# Fitting a minibinder to the strands and loops of an SsgA family protein

A binding site that mixes nonpolar side chains, charges and exposed backbone poses a chemical problem: a partner must bury the greasy parts without leaving the polar ones unsatisfied. The target here was an SsgA family sporulation and cell division regulator from Streptomyces, and the binder was an 88-residue minibinder. All structures and effects came from computational prediction, and none was confirmed by experiment.

Target sequence: MTITQPLRMSLIFSDTEVPIPAVLIYHSRDPYAVLLDTNMGTESHAVWTFARDLLADGISAPGSVGDGDVRIMRHAYGAVFMSFTSPEGMALAEVDADDIDAFLTKSYATVPEGTEREHLGMDAELAHLLGEAA

Starting binder: MRYYELILETPDASFRIVKYEDGRVEYDIEAYREDEPPPEFEQFVDGDNPVKIYYDYERNIVTVIAIDENGEIREYESRVERLEFRRI

Predicted starting complex, target first:
């Protein structure tokens, strides 16, 4: 089962803020991960994969979480900030927290926290192994 | 071009936020004392680094959100003692 959630996301620069197309994607057969698809249809198109737990932790309390290419910080007024690091540089984005809450609500309704292993079907586990080899 | 300007006075510095109709922003931070350094994020406002400065109504604070050179999201907060708003 696939869950999608459009995000109201803006890239933050030193002197402007630019809204960009963004979608969170959750596949119940890969229950630990989420995909963030940004700038679809452009040369800036990027897909970021990270833990659903990272996203949930990032919005549950003040402060920054993550220590890789994706970091998340929740702010009190409904905004969530995300940073993205790549060889080309670093980016800061602001995302409406309600959109992230809606996504997490849908994903946890489909695959409850602590039940992720039960949704790794034998076909899904095998597909991961064979996909890496194929 | 139309814009609005928000001036936030805190114990140590004045924060000026200008937003233009076309999405451009201007930020200025001015410390009241010359011998006291500006808030820790002032150097990010003067550079090319991504930064956002805004007024948090419910907590009556000015907030600075920026990325440091390592990609870490940094937050600075200061209590607002006086606020001026203008719209042209």
């Amino acid at each position: 089962m696939t869950i999608t959630q459009p995000l109201r996301m803006s890239l933050i620069f030193s002197d402007t803020e630019v809204p960009i197309p963004a979608v969170l994607i959750y596949h119940s057969r890969d229950p630990y991960a989420v995909l963030l698809d940004t700038n679809m249809g452009t040369e800036s198109h990027a897909v970021w994969t990270f833990a659903r737990d990272l996203l949930a932790d990032g919005i549950s309390a003040p402060g920054s979480v993550g220590d890789g290419d994706v970091r998340i910080m929740r702010h009190a007024y409904g905004a969530v900030f995300m940073s993205f690091t790549s060889p080309e540089g670093m980016a800061l984005a602001e995302v409406d927290a309600d959109d992230i809450d809606a996504f997490l609500t849908k994903s946890y309704a489909t695959v409850p926290e602590g039940t992720e292993r039960e949704h790794l079907g034998m076909d899904a586990e095998l597909a991961h192994l064979l996909g890496e080899a194929a | 071009m139309r814009y609005y300007e928000l001036i936030l006075e805190t114990p140590d510095a004045s924060f000026r936020i200008v937003k233009y109709e076309d999405g451009r922003v201007e930020y200025d931070i001015e410390a009241y004392r010359e011998d006291e350094p500006p808030p820790e994020f002032e150097q990010f406002v003067d550079g090319d680094n991504p930064v956002k400065i805004y007024y948090d109504y419910e907590r009556n604070i000015v907030t600075v959100i920026a990325i440091d050179e390592n990609g870490e999201i940094r937050e600075y907060e200061s209590r607002v003692e006086r606020l001026e708003f203008r719209r042209i």

In the starting model, binder strand 3 ran alongside the target loop containing Asp15 and Thr16, while strands 4 to 6 covered the target's strands. Each variant was made from, and compared with, the best design up to that point, called the parent sequence.

## N49F

In silico, N49F lowered affinity for the target. Binder Asn49, in a loop, had only grazed target Ser14, and with phenylalanine there the complex could not be placed with confidence. So slight a contact did little to explain the loss. The parent sequence was kept.

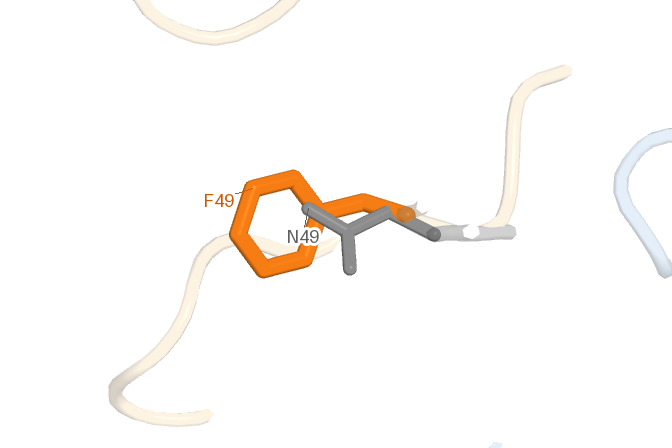
N49F, with the old side chain gray and the new one orange; target residues, blue in these close-ups, are too distant to appear here. In every panel, a dashed line is a polar contact in that particular model; only those that persist from model to model count as bonds in the text.

## A66K

Predicted affinity decreased following A66K. Binder Ala66, on strand 5, lay at the fringe of target Leu92, and the lysine variant yielded no reliable bound arrangement. A long, charged side chain may have been awkward near this nonpolar surface, and alanine was retained.

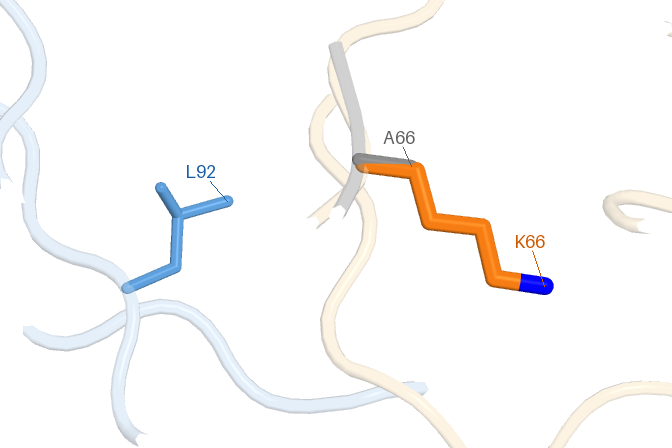
A66K beside target Leu92.

## Y54F

With Y54F, the computed affinity rose. On binder strand 4, Tyr54 had hydrogen-bonded to target His75. Phenylalanine, lacking the hydroxyl, packed against that histidine instead, and binder Glu77 picked up a hydrogen bond to it. The ring apparently sufficed here without the hydroxyl. This variant became the parent sequence.

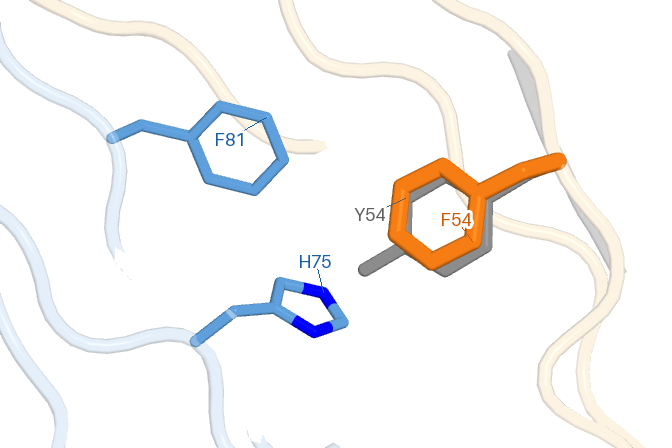
Y54F with target His75 and Phe81.

## K19F/V25Y

The complex bearing K19F/V25Y was predicted to be looser than that of the parent sequence. Binder position 19, on strand 2, made no lasting target contact with either side chain. On strand 3, Tyr25 kept valine's backbone pairing with target Asp15, hydrogen-bonded to the backbone of Phe13 and Thr16, and packed along Ser14 to Thr16.

Despite these and other gains, the hydrogen bonds from binder Gly23 to target Thr16 and from binder Glu77 to target His75 disappeared. Neither substitution could be blamed separately, and both were dropped.

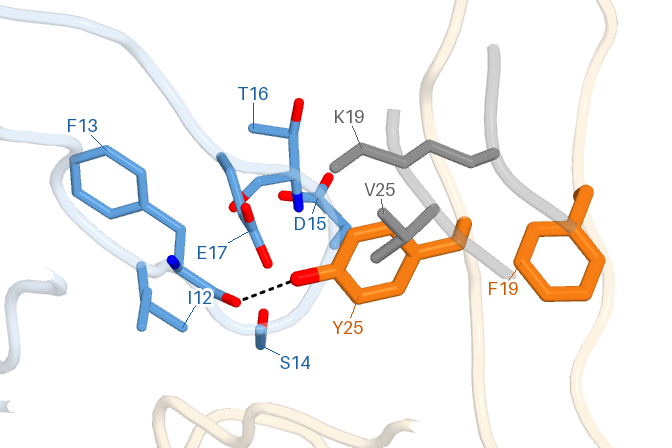
K19F/V25Y with target residues Ile12 through Glu17.

## R24K/R59H

The next variant, R24K/R59H, improved predicted binding. Lys24 on binder strand 3, like the arginine before it, just reached target Asp15 and Thr16. In a binder loop, Arg59 had brushed target Ala76, whereas His59 packed against target Tyr77. Ring-to-ring contact may have outweighed the loss of binder Glu77's hydrogen bond to target His75, although the two substitutions were never separated. Both were carried forward.

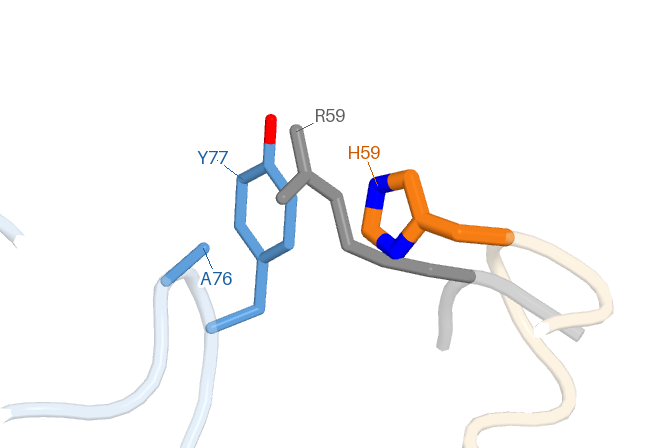
R59H near target Ala76 and Tyr77.

## N49F in the new parent sequence

In silico, N49F on this background lowered affinity sharply. Binder Asn49 had lightly touched target Phe13 and Ser14, and phenylalanine found only a marginal contact with Ser14. Binder Glu75 gained packing on target His75, but binder Gly23 lost its backbone hydrogen bond to target Thr16. The ring seemed to bring bulk to the loop without finding a surface to bury. Asparagine stayed.

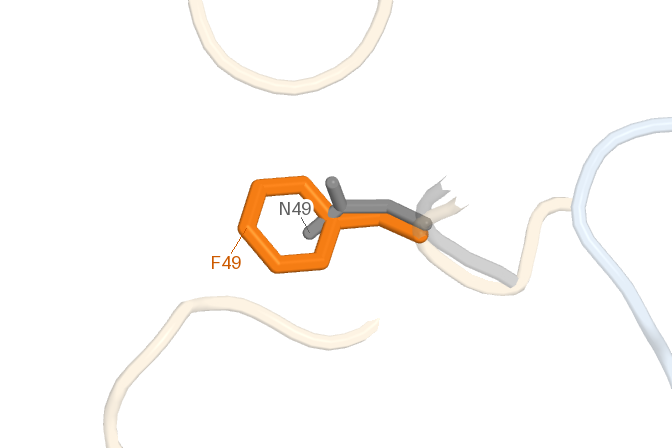
N49F, with no target residue near enough to be drawn.

## Q43I/F54Y

Computed affinity decreased greatly following Q43I/F54Y. Position 43, in binder helix 1, had no persistent target contact before or after. Binder Phe54 had packed on target His75 and Phe81, whereas tyrosine packed on and hydrogen-bonded to His75 alone. Binder Glu77 regained its bond to that histidine, and binder Glu72 lost packing on target Arg71. These modest shifts hardly accounted for so large a drop, and the pair was discarded.

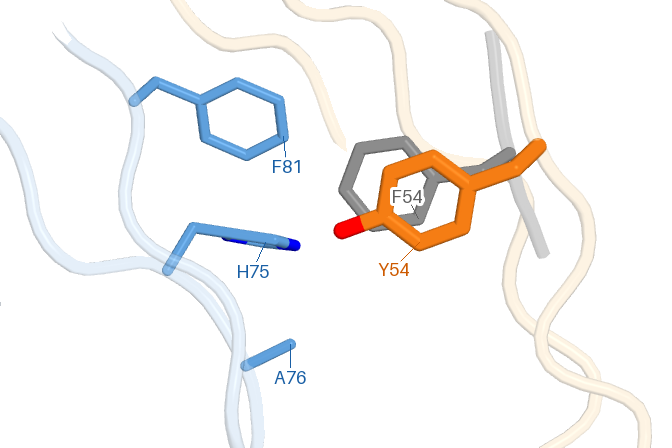
F54Y with target His75, Ala76 and Phe81.

## G47T

With G47T, the predicted affinity fell. Both side chains left this binder loop position at the margin of target Ser14. Binder Lys19 gained a salt bridge to target Glu17 and binder Gly23 a backbone bond to it, so the contacts did not explain the decline. The loop may have needed glycine's conformational freedom. The parent sequence stood.

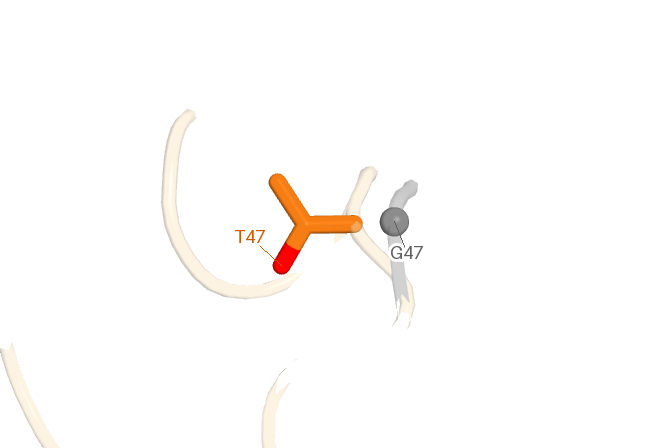
G47T, with no target residue within drawing range.

## I67L

The complex bearing I67L was predicted to be tighter. On binder strand 5, isoleucine had covered target Ser83, Met90, Ala91 and Leu92, and leucine kept the three nonpolar partners while releasing Ser83. Elsewhere, binder Pro50 gained packing on target Ile12, binder Val51 on target Ser14, and binder Thr63 formed a hydrogen bond to target His75. Moving the side-chain branch away from the backbone may have let the whole sheet settle better. This variant became the parent sequence.

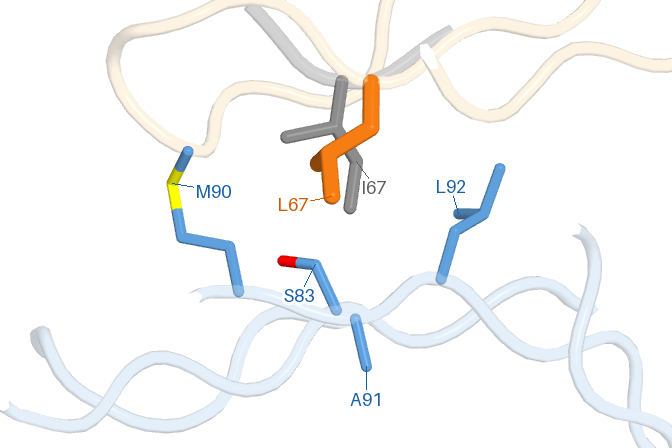
I67L against target Ser83, Met90, Ala91 and Leu92.

## K52D

The substitution K52D severely hurt predicted binding. Lys52, on binder strand 4, had packed on target Ile12 and Glu17 and formed salt bridges with both Glu17 and Glu94. With aspartate, no trustworthy complex emerged. A short acid facing two glutamates would be expected to replace attraction with repulsion. Lysine was retained.

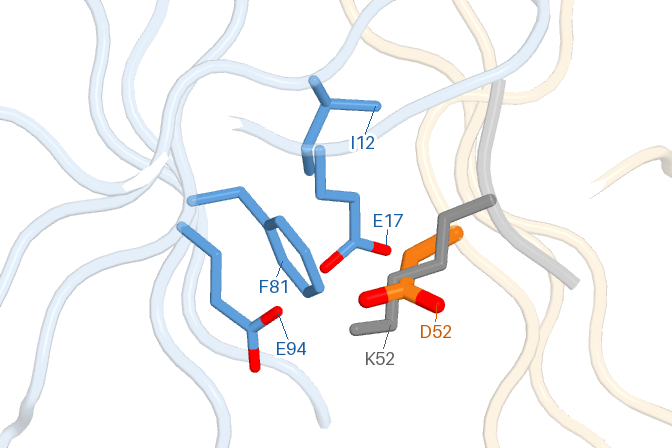
K52D laid onto the parent sequence's pose, with target Ile12, Glu17, Phe81 and Glu94.

## V51W/E69A

In silico, V51W/E69A lowered affinity substantially. Trp51 on binder strand 4 preserved valine's backbone pairing with target Phe13 and packing on Ser14, adding a hydrogen bond to the Ser14 backbone and packing on Asp15. Binder loop position 69 remained at the edge of target Met90.

Although new contacts appeared elsewhere, binder Gly23 and Val25 lost their hold on target Thr16 and Asp15. The indole may have crowded out strand 3, but its effect was not isolated. Neither substitution was kept.

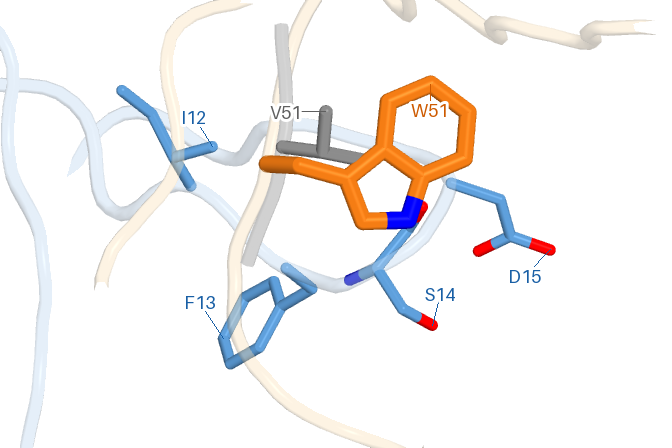
V51W with target Ile12, Phe13, Ser14 and Asp15.

## L67M/E69V

Predicted affinity was essentially maintained following L67M/E69V. Binder Met67 covered target Met90, Ala91 and Leu92, as leucine had, and also reached Ser83. Binder Val69, like glutamate, scarcely met target Met90. The patch appeared to accept another flexible nonpolar side chain, at least in this pairing. The parent sequence was unchanged.

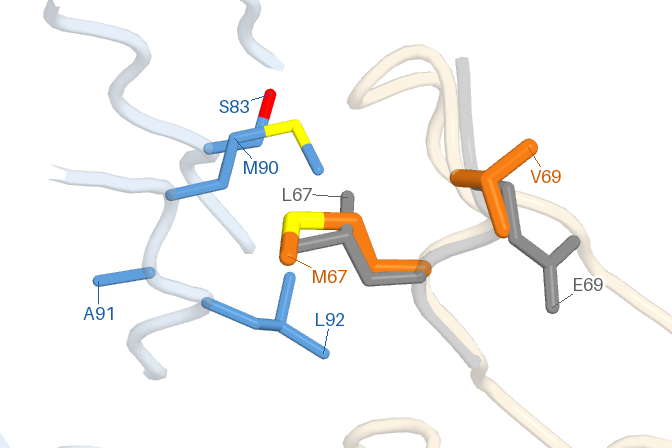
L67M/E69V with target Ser83, Met90, Ala91 and Leu92.

## K52R

With K52R, the computed affinity fell steeply. Binder Arg52 preserved both salt bridges and the contact with target Ile12, but packed on target Glu94 in place of Glu17. Binder Gly23, Val25 and Tyr27 gained contacts with Glu17, while binder Pro50 lost target Ile12. Positive charge alone was evidently insufficient, perhaps because the broad guanidinium group rearranged its neighbors. Lysine stayed.

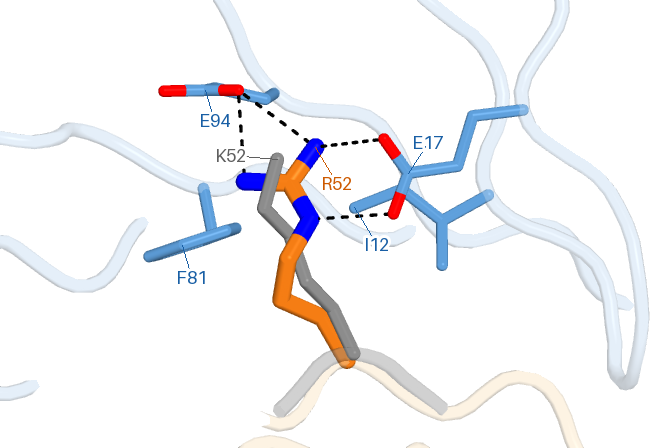
K52R among target Ile12, Glu17, Phe81 and Glu94.

## E77Q

The complex bearing E77Q was predicted to be about as tight as before. Glu77, on binder strand 6, had been only loosely near target His75 and Tyr77. Glutamine packed on His75 and hydrogen-bonded to it, but binder Thr63 lost its own bond to that residue. The histidine seemed simply to have exchanged partners, and the substitution was not adopted.

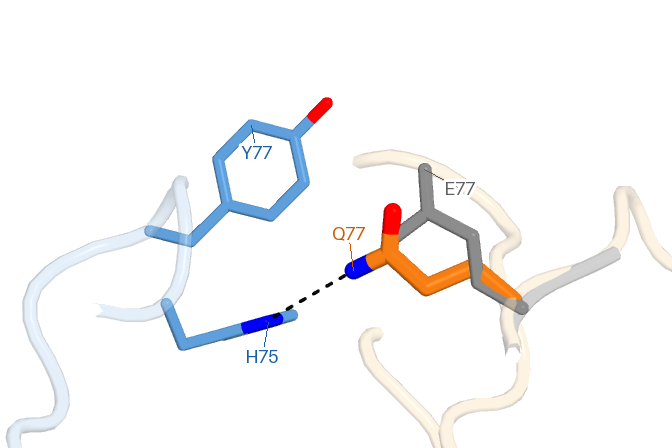
E77Q with target His75 and Tyr77.

## Y27R

The substitution Y27R greatly weakened predicted binding. Tyr27, on binder strand 3, had skimmed target Ser14 and Glu17. Arginine formed a salt bridge with Glu17 and a hydrogen bond to the target Phe13 backbone. However, binder Gly23 lost its bond to target Thr16, and binder Val25 lost both pairing and packing with target Asp15. The new charge pair was probably poor compensation for that backbone attachment. Tyrosine was retained.

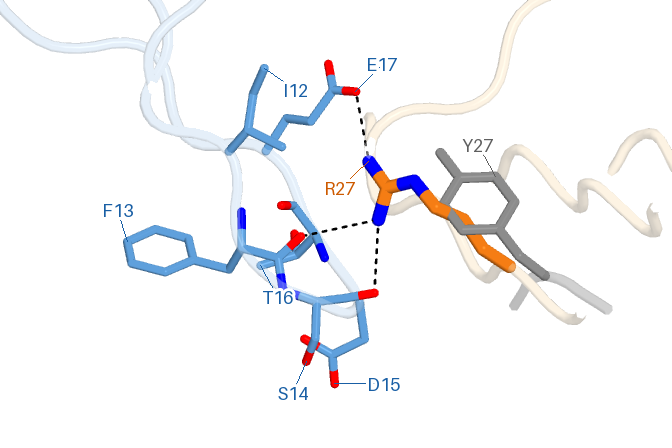
Y27R alongside target residues Ile12 through Glu17.

## E75D

In silico, E75D left affinity about the same. The shorter acid on binder strand 6 still packed on target Met73 but no longer hydrogen-bonded to target His75, suggesting that this bond contributed little. The parent sequence was kept.

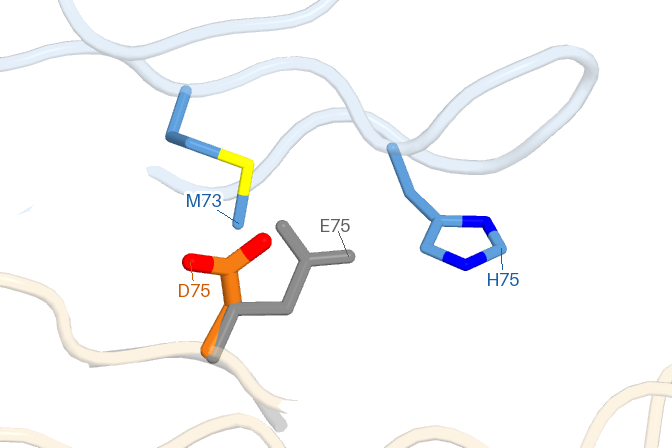
E75D with target Met73 and His75.

## P50K

Modelled affinity decreased sharply following P50K. Lysine in this binder loop kept proline's packing on target Ile12 and Leu92 and added Phe13, so lost contacts were not the explanation. Proline may have held the loop in shape, and a charge may have been costly among these nonpolar residues. Proline stayed.

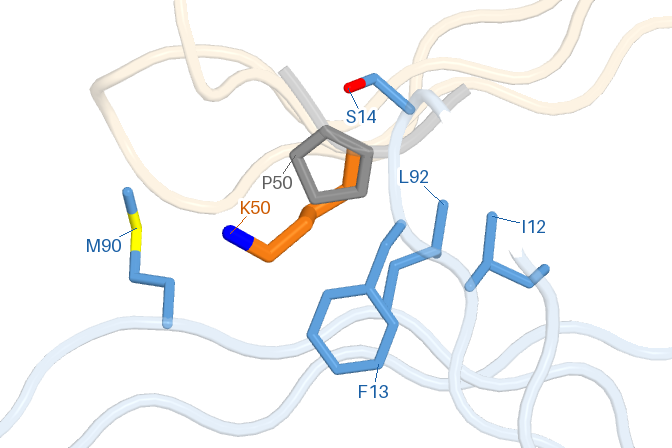
P50K with target Ile12, Phe13, Ser14, Met90 and Leu92.

## I61M

With I61M, the predicted affinity stayed roughly where it was. Ile61, on binder strand 5, had only a glancing contact with target Tyr77, and methionine made no consistent contact. The position appeared peripheral, and isoleucine was kept.

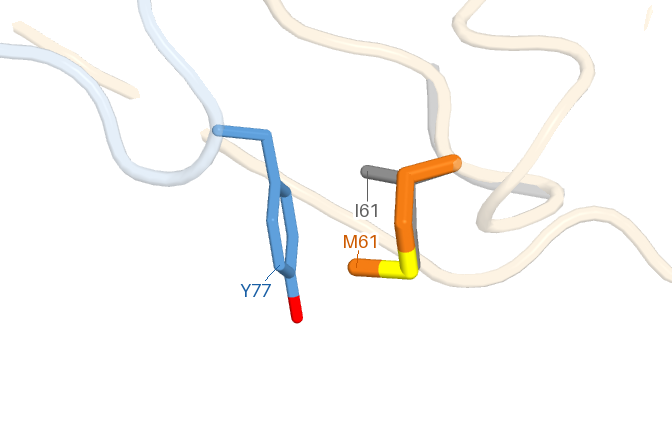
I61M near target Tyr77.

## F54Y

The complex bearing F54Y alone was predicted to differ little from that of the parent sequence. Binder Phe54 had packed on target His75 and Phe81, whereas tyrosine made only light contact with these and Ala79. Phenylalanine's earlier advantage therefore seemed to depend on the surrounding sequence. The result also cast suspicion on Q43I in the earlier pair, though the backgrounds differed. Phenylalanine was retained.

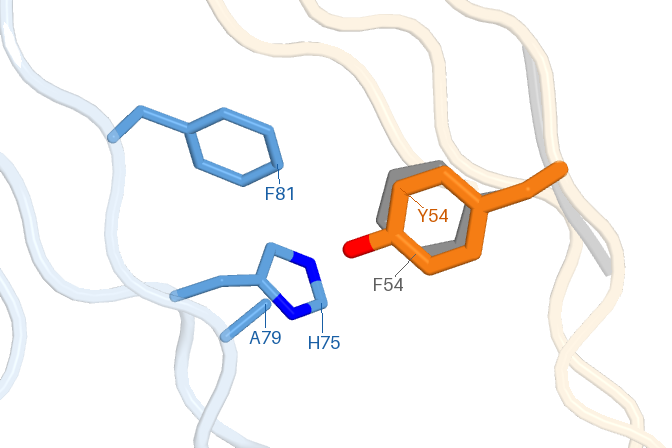
F54Y with target His75, Ala79 and Phe81.

## The resulting design

The best design combined R24K/Y54F/R59H/I67L. Its predicted binding was far better than that of the starting binder, and its interface was modelled with confidence.

Final binder: MRYYELILETPDASFRIVKYEDGKVEYDIEAYREDEPPPEFEQFVDGDNPVKIFYDYEHNIVTVIALDENGEIREYESRVERLEFRRI

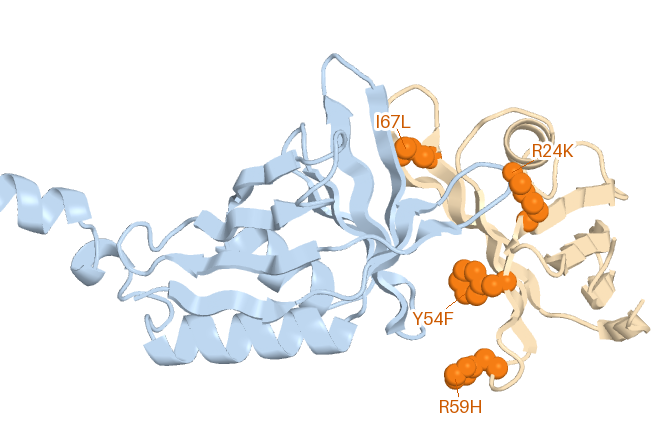
The whole final complex, with the target pale blue, the binder pale orange and the side chains that differ from the start as orange spheres.

## What the target asks of a binder

The predictions favored an intact backbone attachment, with binder Gly23 bonded to target Thr16, Val25 to Asp15 and Val51 to Phe13. Variants that lost the Gly23 bond consistently fared worse, even when they added other contacts. Between target Glu17 and Glu94, they favored lysine at binder position 52 over either aspartate or arginine.

The nonpolar surface was best served by binder Pro50 against target Ile12 and Leu92, and by leucine, or possibly methionine, at position 67 against target Met90 to Leu92. Binder Ile65 and Ile73, which were never varied, covered target Phe81, with Ile73 also reaching Met73 and Leu92. An aromatic ring at binder position 54 suited target His75, while extra side-chain hydrogen bonds to that histidine offered little. Binder His59 against target Tyr77 and Lys24, which formed a salt bridge with target Asp15 in the final model, were favored as a pair.

The predictions argued against threonine at binder position 47, phenylalanine at 49, lysine at 50 or 66 and arginine at 27 and, less certainly, against large rings at 25 and 51. Overall, they favored modest changes in side-chain shape that preserved the backbone pairing.